# Editing a minibinder against ferrous iron transport protein A

The target is bacterial ferrous iron transport protein A.

Target sequence: MKKNLIEMEDAQKGVISSLEGGDFFRNKLSAMGISEGARIQKITGHFMGGPVLIKVRNAEIAVGRGMAEKIIVEVEESL

Starting binder sequence: MVKIEFDVGDLKITLKPDGELSEKDKKLISFLFDLLEKYSGDYVVLVRKNGNNIVKVFVKDKEVASKVYEKLKKFLQ

This is the structural model for those sequences.
């Protein structure tokens, strides 16, 4: 099942399926370990109306909501 | 006091960390996120890596980045 980062539930894990938004962000995200095929987890944000917070290996990354709409994840069932 | 790294379009601006996150630092980061969301939804921030707090901001639009940076400088003073 595919969702963008905003649609993911807290604590959900998944594998990045696509990254839209151009080479600037794609390059920056890739340098942080965020690329197609990367396993990520959505984590609880502490800020109302703020970015989507995700964990990738040993990094925690805040993704602005405009960019979060452009990152598609194949979500793992959490049962 | 935390220093924030800013990667702004073709410009890279780094405010290096110089300590543990205080409540003041957390308010600064929250303010930063509010500004970024207000002026652009297209941004990414590296918050923590290898257990270290970093706060490195990536935003493509120079004008958005400049406005956010100036407001942050005033907030830090």
């Amino acid at each position: 099942m595919k969702k963008n980062l905003i649609e993911m539930e807290d604590a959900q894990k998944g594998v990045i399926s696509s990254l839209e938004g151009g080479d600037f962000f794609r390059n920056k995200l890739s340098a942080m370990g965020i690329s197609e095929g990367a396993r990520i987890q959505k984590i609880t944000g502490h800020f109302m109306g703020g970015p989507v917070l995700i964990k990738v290996r040993n990094a925690e990354i805040a993704v602005g909501r405009g960019m979060a709409e452009k990152i598609i994840v194949e979500v793992e069932e959490s049962l | 006091m935390v220093k924030i790294e800013f990667d702004v379009g073709d410009l890279k601006i780094t405010l290096k960390p110089d300590g543990e996150l205080s409540e003041k630092d957390k308010k600064l980061i929250s303010f930063l996120f509010d500004l970024l969301e207000k002026y652009s939804g297209d941004y990414v921030v590296l918050v923590r890596k290898n257990g270290n707090n970093i706060v490195k901001v990536f935003v493509k639009d120079k004008e958005v980045a400049s406005k956010v940076y100036e407001k942050l400088k005033k907030f830090l003073q």

Every structure and every effect on binding described here comes from computation rather than measurement.

## Variant 1

Problem: The starting design is the first reference. What does Val59Ser, in the binder's fourth strand, do?

Solution: It is predicted to weaken binding greatly and is discarded. Val59 only grazes target Phe24 and Phe25, yet with serine the complex cannot be modelled reliably. A hydrophobic side chain here may support the binder's own fold.

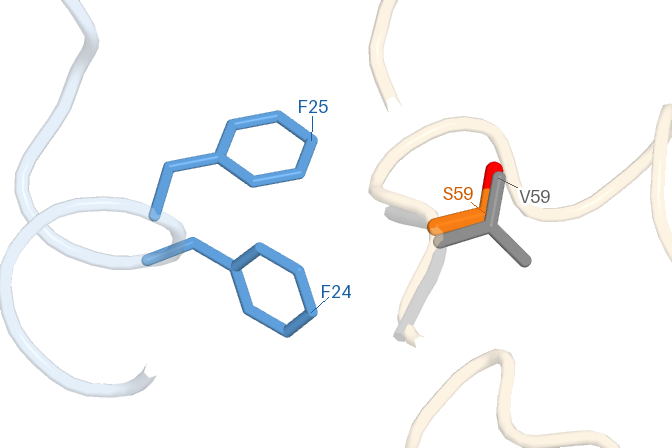
Val59Ser near target Phe24 and Phe25, with the old side chain gray, the new one orange and target residues blue. Only one of the repeated predictions is pictured each time, with dashes for its possible hydrogen bonds; some don't hold up in repeat predictions, and the text doesn't count them.

## Variant 2

Problem: How does Val45Ala, in the binder's third strand, fare?

Solution: Computed binding goes up, and this variant becomes the reference. The backbone hydrogen bond to target Ala62 persists, while binder Leu21, Lys26 and Ile29 gain contact with target Phe47. The smaller side chain may let the first helix settle closer, outweighing the lost links from binder Asp42 to target Met67 and binder Leu46 to target Met32.

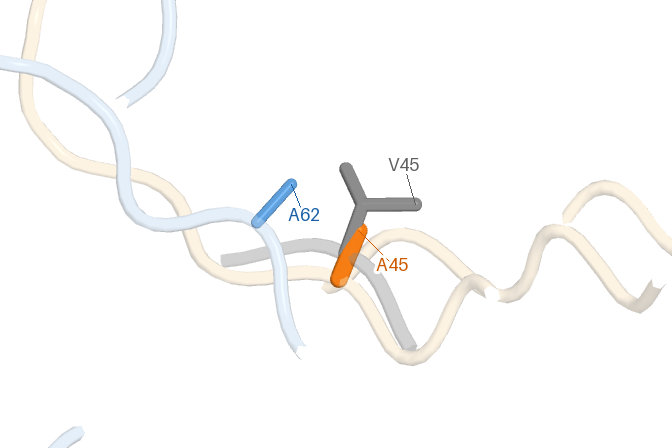
Val45Ala beside target Ala62.

## Variant 3

Problem: What follows from combining Tyr43Leu in a binder loop with the strand edits Val44Ile and Phe58Trp?

Solution: Affinity is expected to fall sharply, so the reference stands. Leu43 keeps the backbone bond to target Gly64 but loses tyrosine's contact with target Pro51. Target Met32 touches binder position 58 instead of 44, and binder Glu37 releases target Gly50 and Arg65. Losing an aromatic ring against proline may matter, though no edit is isolated.

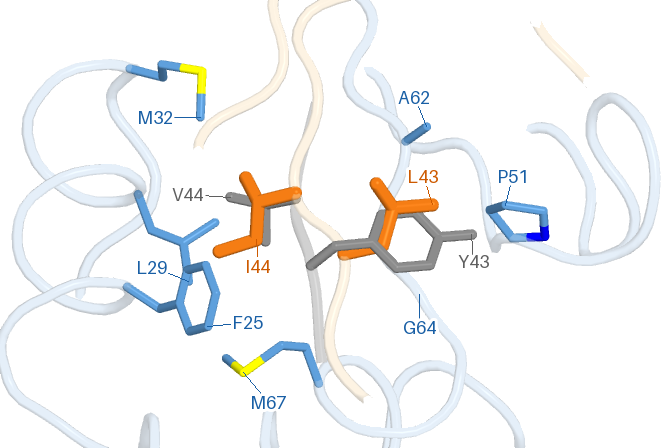
Val44Ile and Tyr43Leu among target Phe25, Leu29, Met32, Pro51 and Gly64.

## Variant 4

Problem: Does the binder loop edit Ser40Gly affect binding?

Solution: Predicted binding is essentially unchanged, and Ser40 stays. Neither residue holds the target steadily. Neighbouring binder Gly41 loses backbone hydrogen bonds to target Gly66 and Met67, which suggests that these are dispensable.

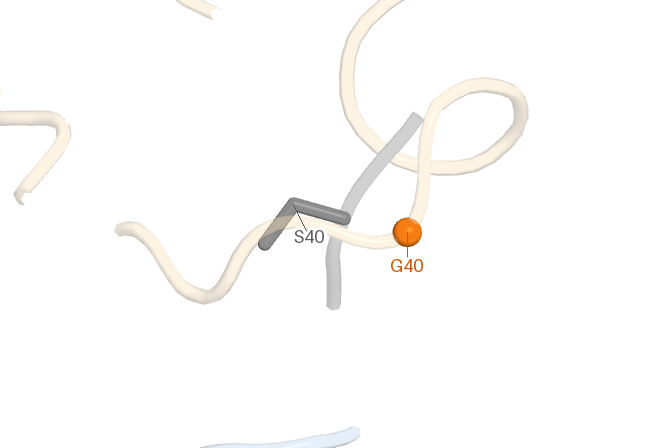
Ser40Gly, with no target residue near enough to draw.

## Variant 5

Problem: The binder takes Lys26Arg in its first helix, Tyr43Phe in a loop and Lys49Phe in its third strand. What happens?

Solution: The predicted effect is negative, and none is kept. Arg26 only brushes target Phe47, where lysine rests against it. Phe43 preserves tyrosine's contacts, and Phe49 leans more closely on target Asn58 and Ala59. Target Met48 trades contacts with binder Ile29, Phe33 and Val47 for a hydrogen bond from binder Ser30. No single cause stands out.

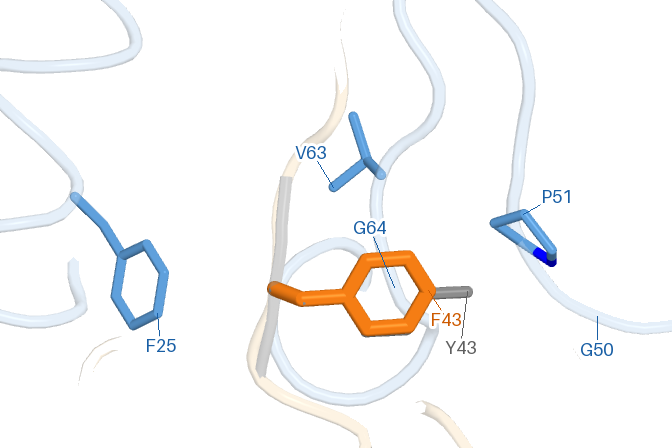
Tyr43Phe near target Phe25, Pro51 and Gly64.

## Variant 6

Problem: What is the effect of Phe31Lys in the binder's first helix?

Solution: The edit is predicted to be tolerated, without a gain, so the reference remains. Neither side chain engages the target steadily, which probably explains why a charge can replace a ring.

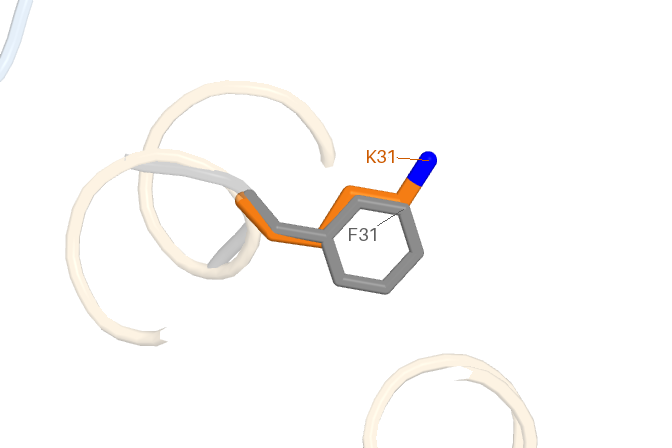
Phe31Lys, with no target residue within drawing range.

## Variant 7

Problem: Further along that helix, what does Glu37Leu do?

Solution: It is expected to reduce affinity and is dropped. Glu37 lies against target Gly50 and Arg65 and hydrogen-bonds to the latter's backbone. Leucine's side chain cannot accept that bond and merely skims target Gly49. Some contacts with target Phe47 and Met48 also vanish, so glutamate may anchor the helix.

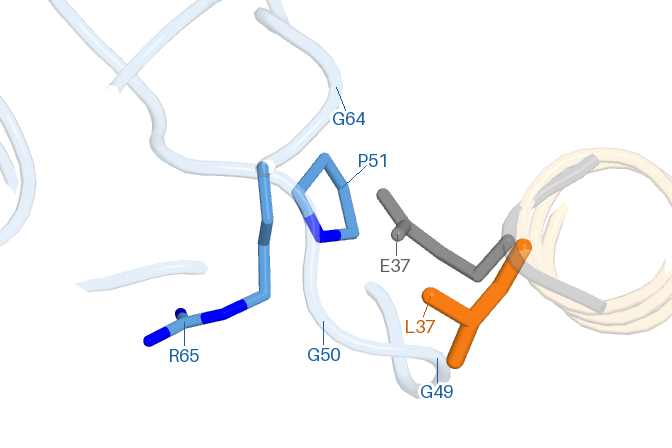
Glu37Leu near target Gly49, Gly50 and Arg65.

## Variant 8

Problem: How does the binder respond to Val59Phe in its fourth strand?

Solution: Computed binding holds about level, and Val59 is retained. Both residues only graze target Phe24, while binder Asp42 gains contact with target Met67. Together with the serine result, this suggests that hydrophobicity matters more here than size.

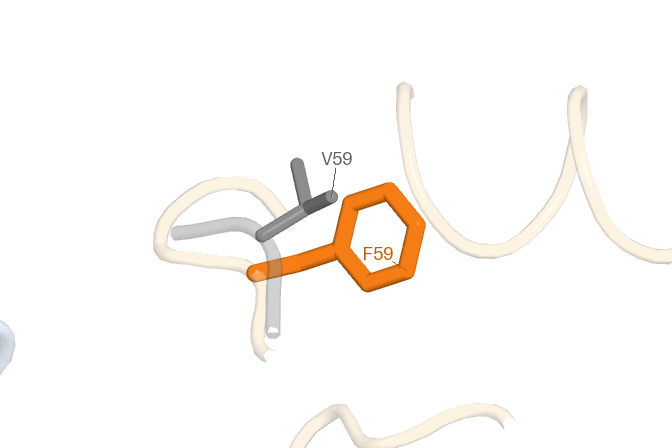
Val59Phe, with no target residue close enough to show.

## Variant 9

Problem: What comes of Ile29Trp in the binder's first helix, plus the strand edits Val47Trp and Val59Leu?

Solution: The set is predicted to be very damaging and is rejected. Trp29 loses isoleucine's contacts with target Phe47 and Met48. Trp47 still holds target Glu60 but also leaves Met48, and Leu59 remains peripheral. The tryptophans may be too bulky for this patch, but the edits' effects cannot be separated.

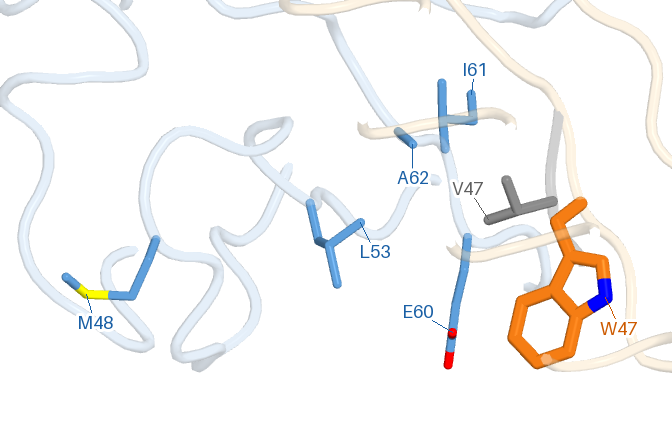
Val47Trp near target Met48, Leu53 and Glu60.

## Variant 10

Problem: What about Val47Lys alone, in the binder's third strand?

Solution: Computed binding drops steeply, so valine stays. Lysine keeps the backbone bond to target Glu60 but forms no salt bridge, and it loses valine's packing against target Met48 and Glu60. Binder Leu21, Lys26 and Ile29 also leave target Phe47. A charge seems poorly suited beside this hydrophobic cluster.

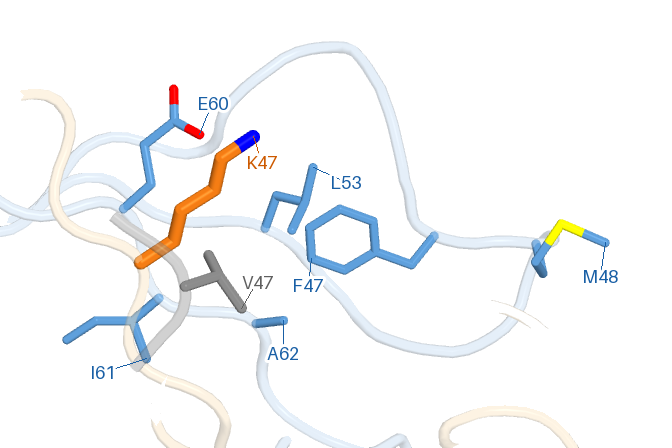
Val47Lys near target Phe47, Met48 and Glu60.

## Variant 11

Problem: How do Val44Ile and Ala45Val in the binder's third strand fare with the loop edit Lys60Ala?

Solution: Together they are predicted to weaken binding, leaving the reference in place. Ile44 adds contact with target Lys28, and Ala60 still meets target Phe24 and Phe25. The contact changes of variant 2 reverse, including the gains at target Phe47, which implicates the restored valine without proving it responsible.

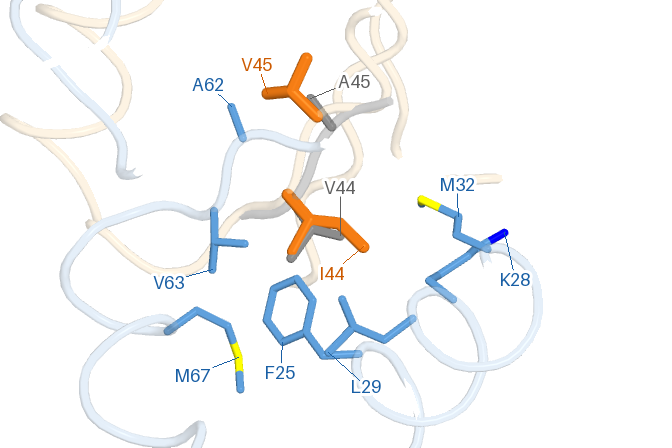
Val44Ile and Ala45Val among target Phe25, Lys28, Leu29, Met32 and Ala62.

## Variant 12

Problem: What does Lys26Tyr do in the binder's first helix?

Solution: The predicted effect is neutral, and the edit is not adopted. Tyrosine keeps contact with target Phe47 and adds target His46, while binder Ile29, Phe33 and Val47 lose target Met48. The gains and losses may cancel.

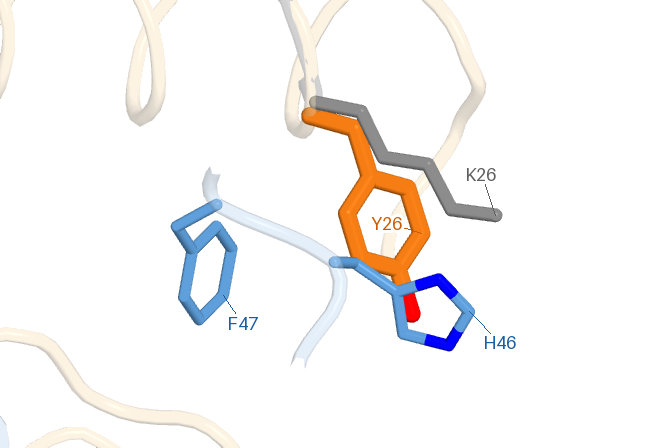
Lys26Tyr beside target His46 and Phe47.

## Variant 13

Problem: The binder's helices receive Ser30Lys and Glu63Asp, and its third strand Leu46Pro. What is the result?

Solution: Lower affinity is expected, and the reference holds. Neither Lys30 nor Asp63 has a lasting target contact. Pro46 meets target Met32 more closely than leucine does, but binder Val47 loses target Met48. Proline lacks a backbone NH and may distort the strand, although it is not tested alone.

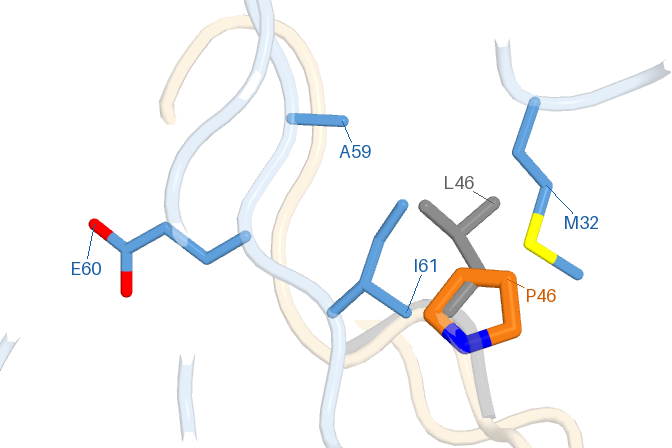
Leu46Pro near target Met32, Ala59, Glu60 and Ile61.

## Variant 14

Problem: What happens with Glu37Lys in the binder's first helix, Asn50His in a loop and Phe58Arg in its fourth strand?

Solution: Computed binding goes down, and the set is dropped. Lys37 loses glutamate's hold on target Gly50 and Arg65. His50 keeps the backbone bond to target Asn58 but not asparagine's additional hydrogen bond. Arg58 leaves target Phe24 and brings positive charge near target Lys28. Each could contribute.

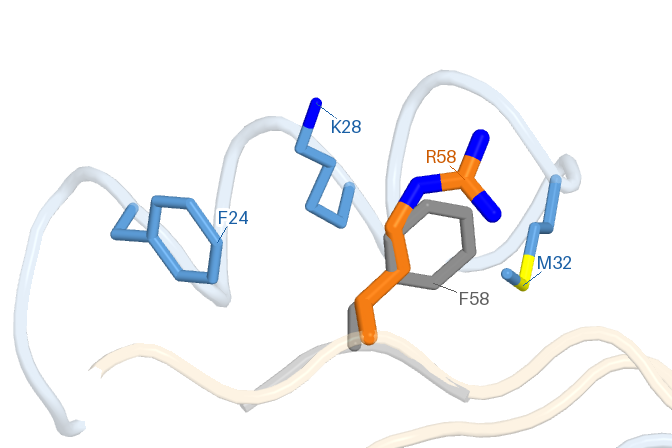
Phe58Arg near target Phe24, Lys28 and Met32.

## Variant 15

Problem: How does the binder fare with Phe6Leu in its first strand, Tyr39Glu in its first helix and Gly41Val in the following loop?

Solution: The combination is predicted to strengthen binding and becomes the reference. Positions 6 and 39 have no steady target contact before or after, and Val41 loses glycine's backbone bonds to target Arg65, Gly66 and Met67. Binder Asp42, however, gains packing and a hydrogen bond with target Met67. The loop may settle differently, but the contacts do not clearly explain the gain or assign it to one edit.

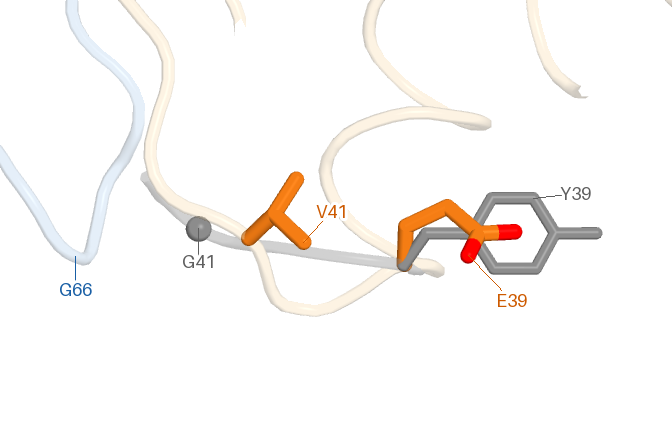
Gly41Val and Tyr39Glu with target Gly66.

## Variant 16

Problem: What follows from the binder strand edits Leu11Met and Leu46Phe, with Tyr43Phe in a loop?

Solution: The predicted effect is strongly negative, and the reference is retained. Met11 and Phe43 preserve the earlier contacts, while Phe46 reaches beyond target Ile61 to target Met32 and Ala59. Packing is lost between binder Glu37 and target Gly50, and between binder Val47 and target Glu60. Crowding or the missing tyrosine hydroxyl may contribute, but the contacts leave so large a drop unexplained.

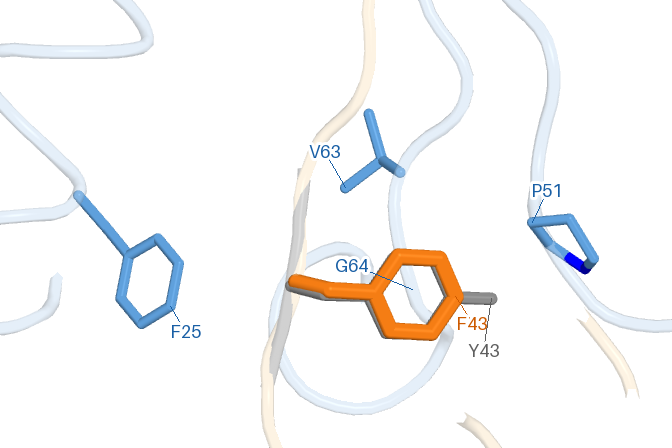
Tyr43Phe among target Phe25, Pro51, Val63 and Gly64.

## What this target wants from a binder

The best design is variant 15, which carries Phe6Leu, Tyr39Glu, Gly41Val and Val45Ala. Its predicted binding is far stronger than that of the start.

Final sequence: MVKIELDVGDLKITLKPDGELSEKDKKLISFLFDLLEKESVDYVALVRKNGNNIVKVFVKDKEVASKVYEKLKKFLQ

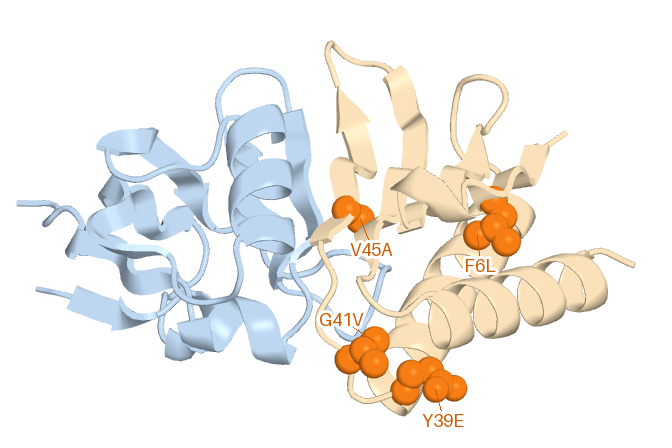
The final complex, with the target pale blue, the binder pale orange and side chains that differ from the start as orange spheres.

The predictions favor a binder whose backbone, at positions 43, 45, 47, 48 and 50, pairs with target Gly64, Ala62, Glu60 and Asn58. Along this stretch they prefer a small alanine at 45 and a compact, hydrophobic valine at 47, which appear to let binder Leu21, Lys26 and Ile29 gather around target Phe47.

Hydrophobic contacts flank the pairing in the favored design. Binder Phe33 and Tyr43 meet target Pro51, binder Val44 covers target Phe25, Leu29 and Met32, and binder Leu11 and Phe58 touch target Phe24. Acidic side chains add polar anchors: binder Glu37 bonds to the backbone of target Arg65, while binder Asp42 and Asp10 pair with target Lys70 and Lys28, respectively.

The predictions argue against lysine at binder position 47, serine at 59 and leucine at 37. With less certainty, because these edits come in groups, they also disfavor replacing Tyr43, tryptophan at 29 or 47, proline or phenylalanine at 46, and arginine at 58.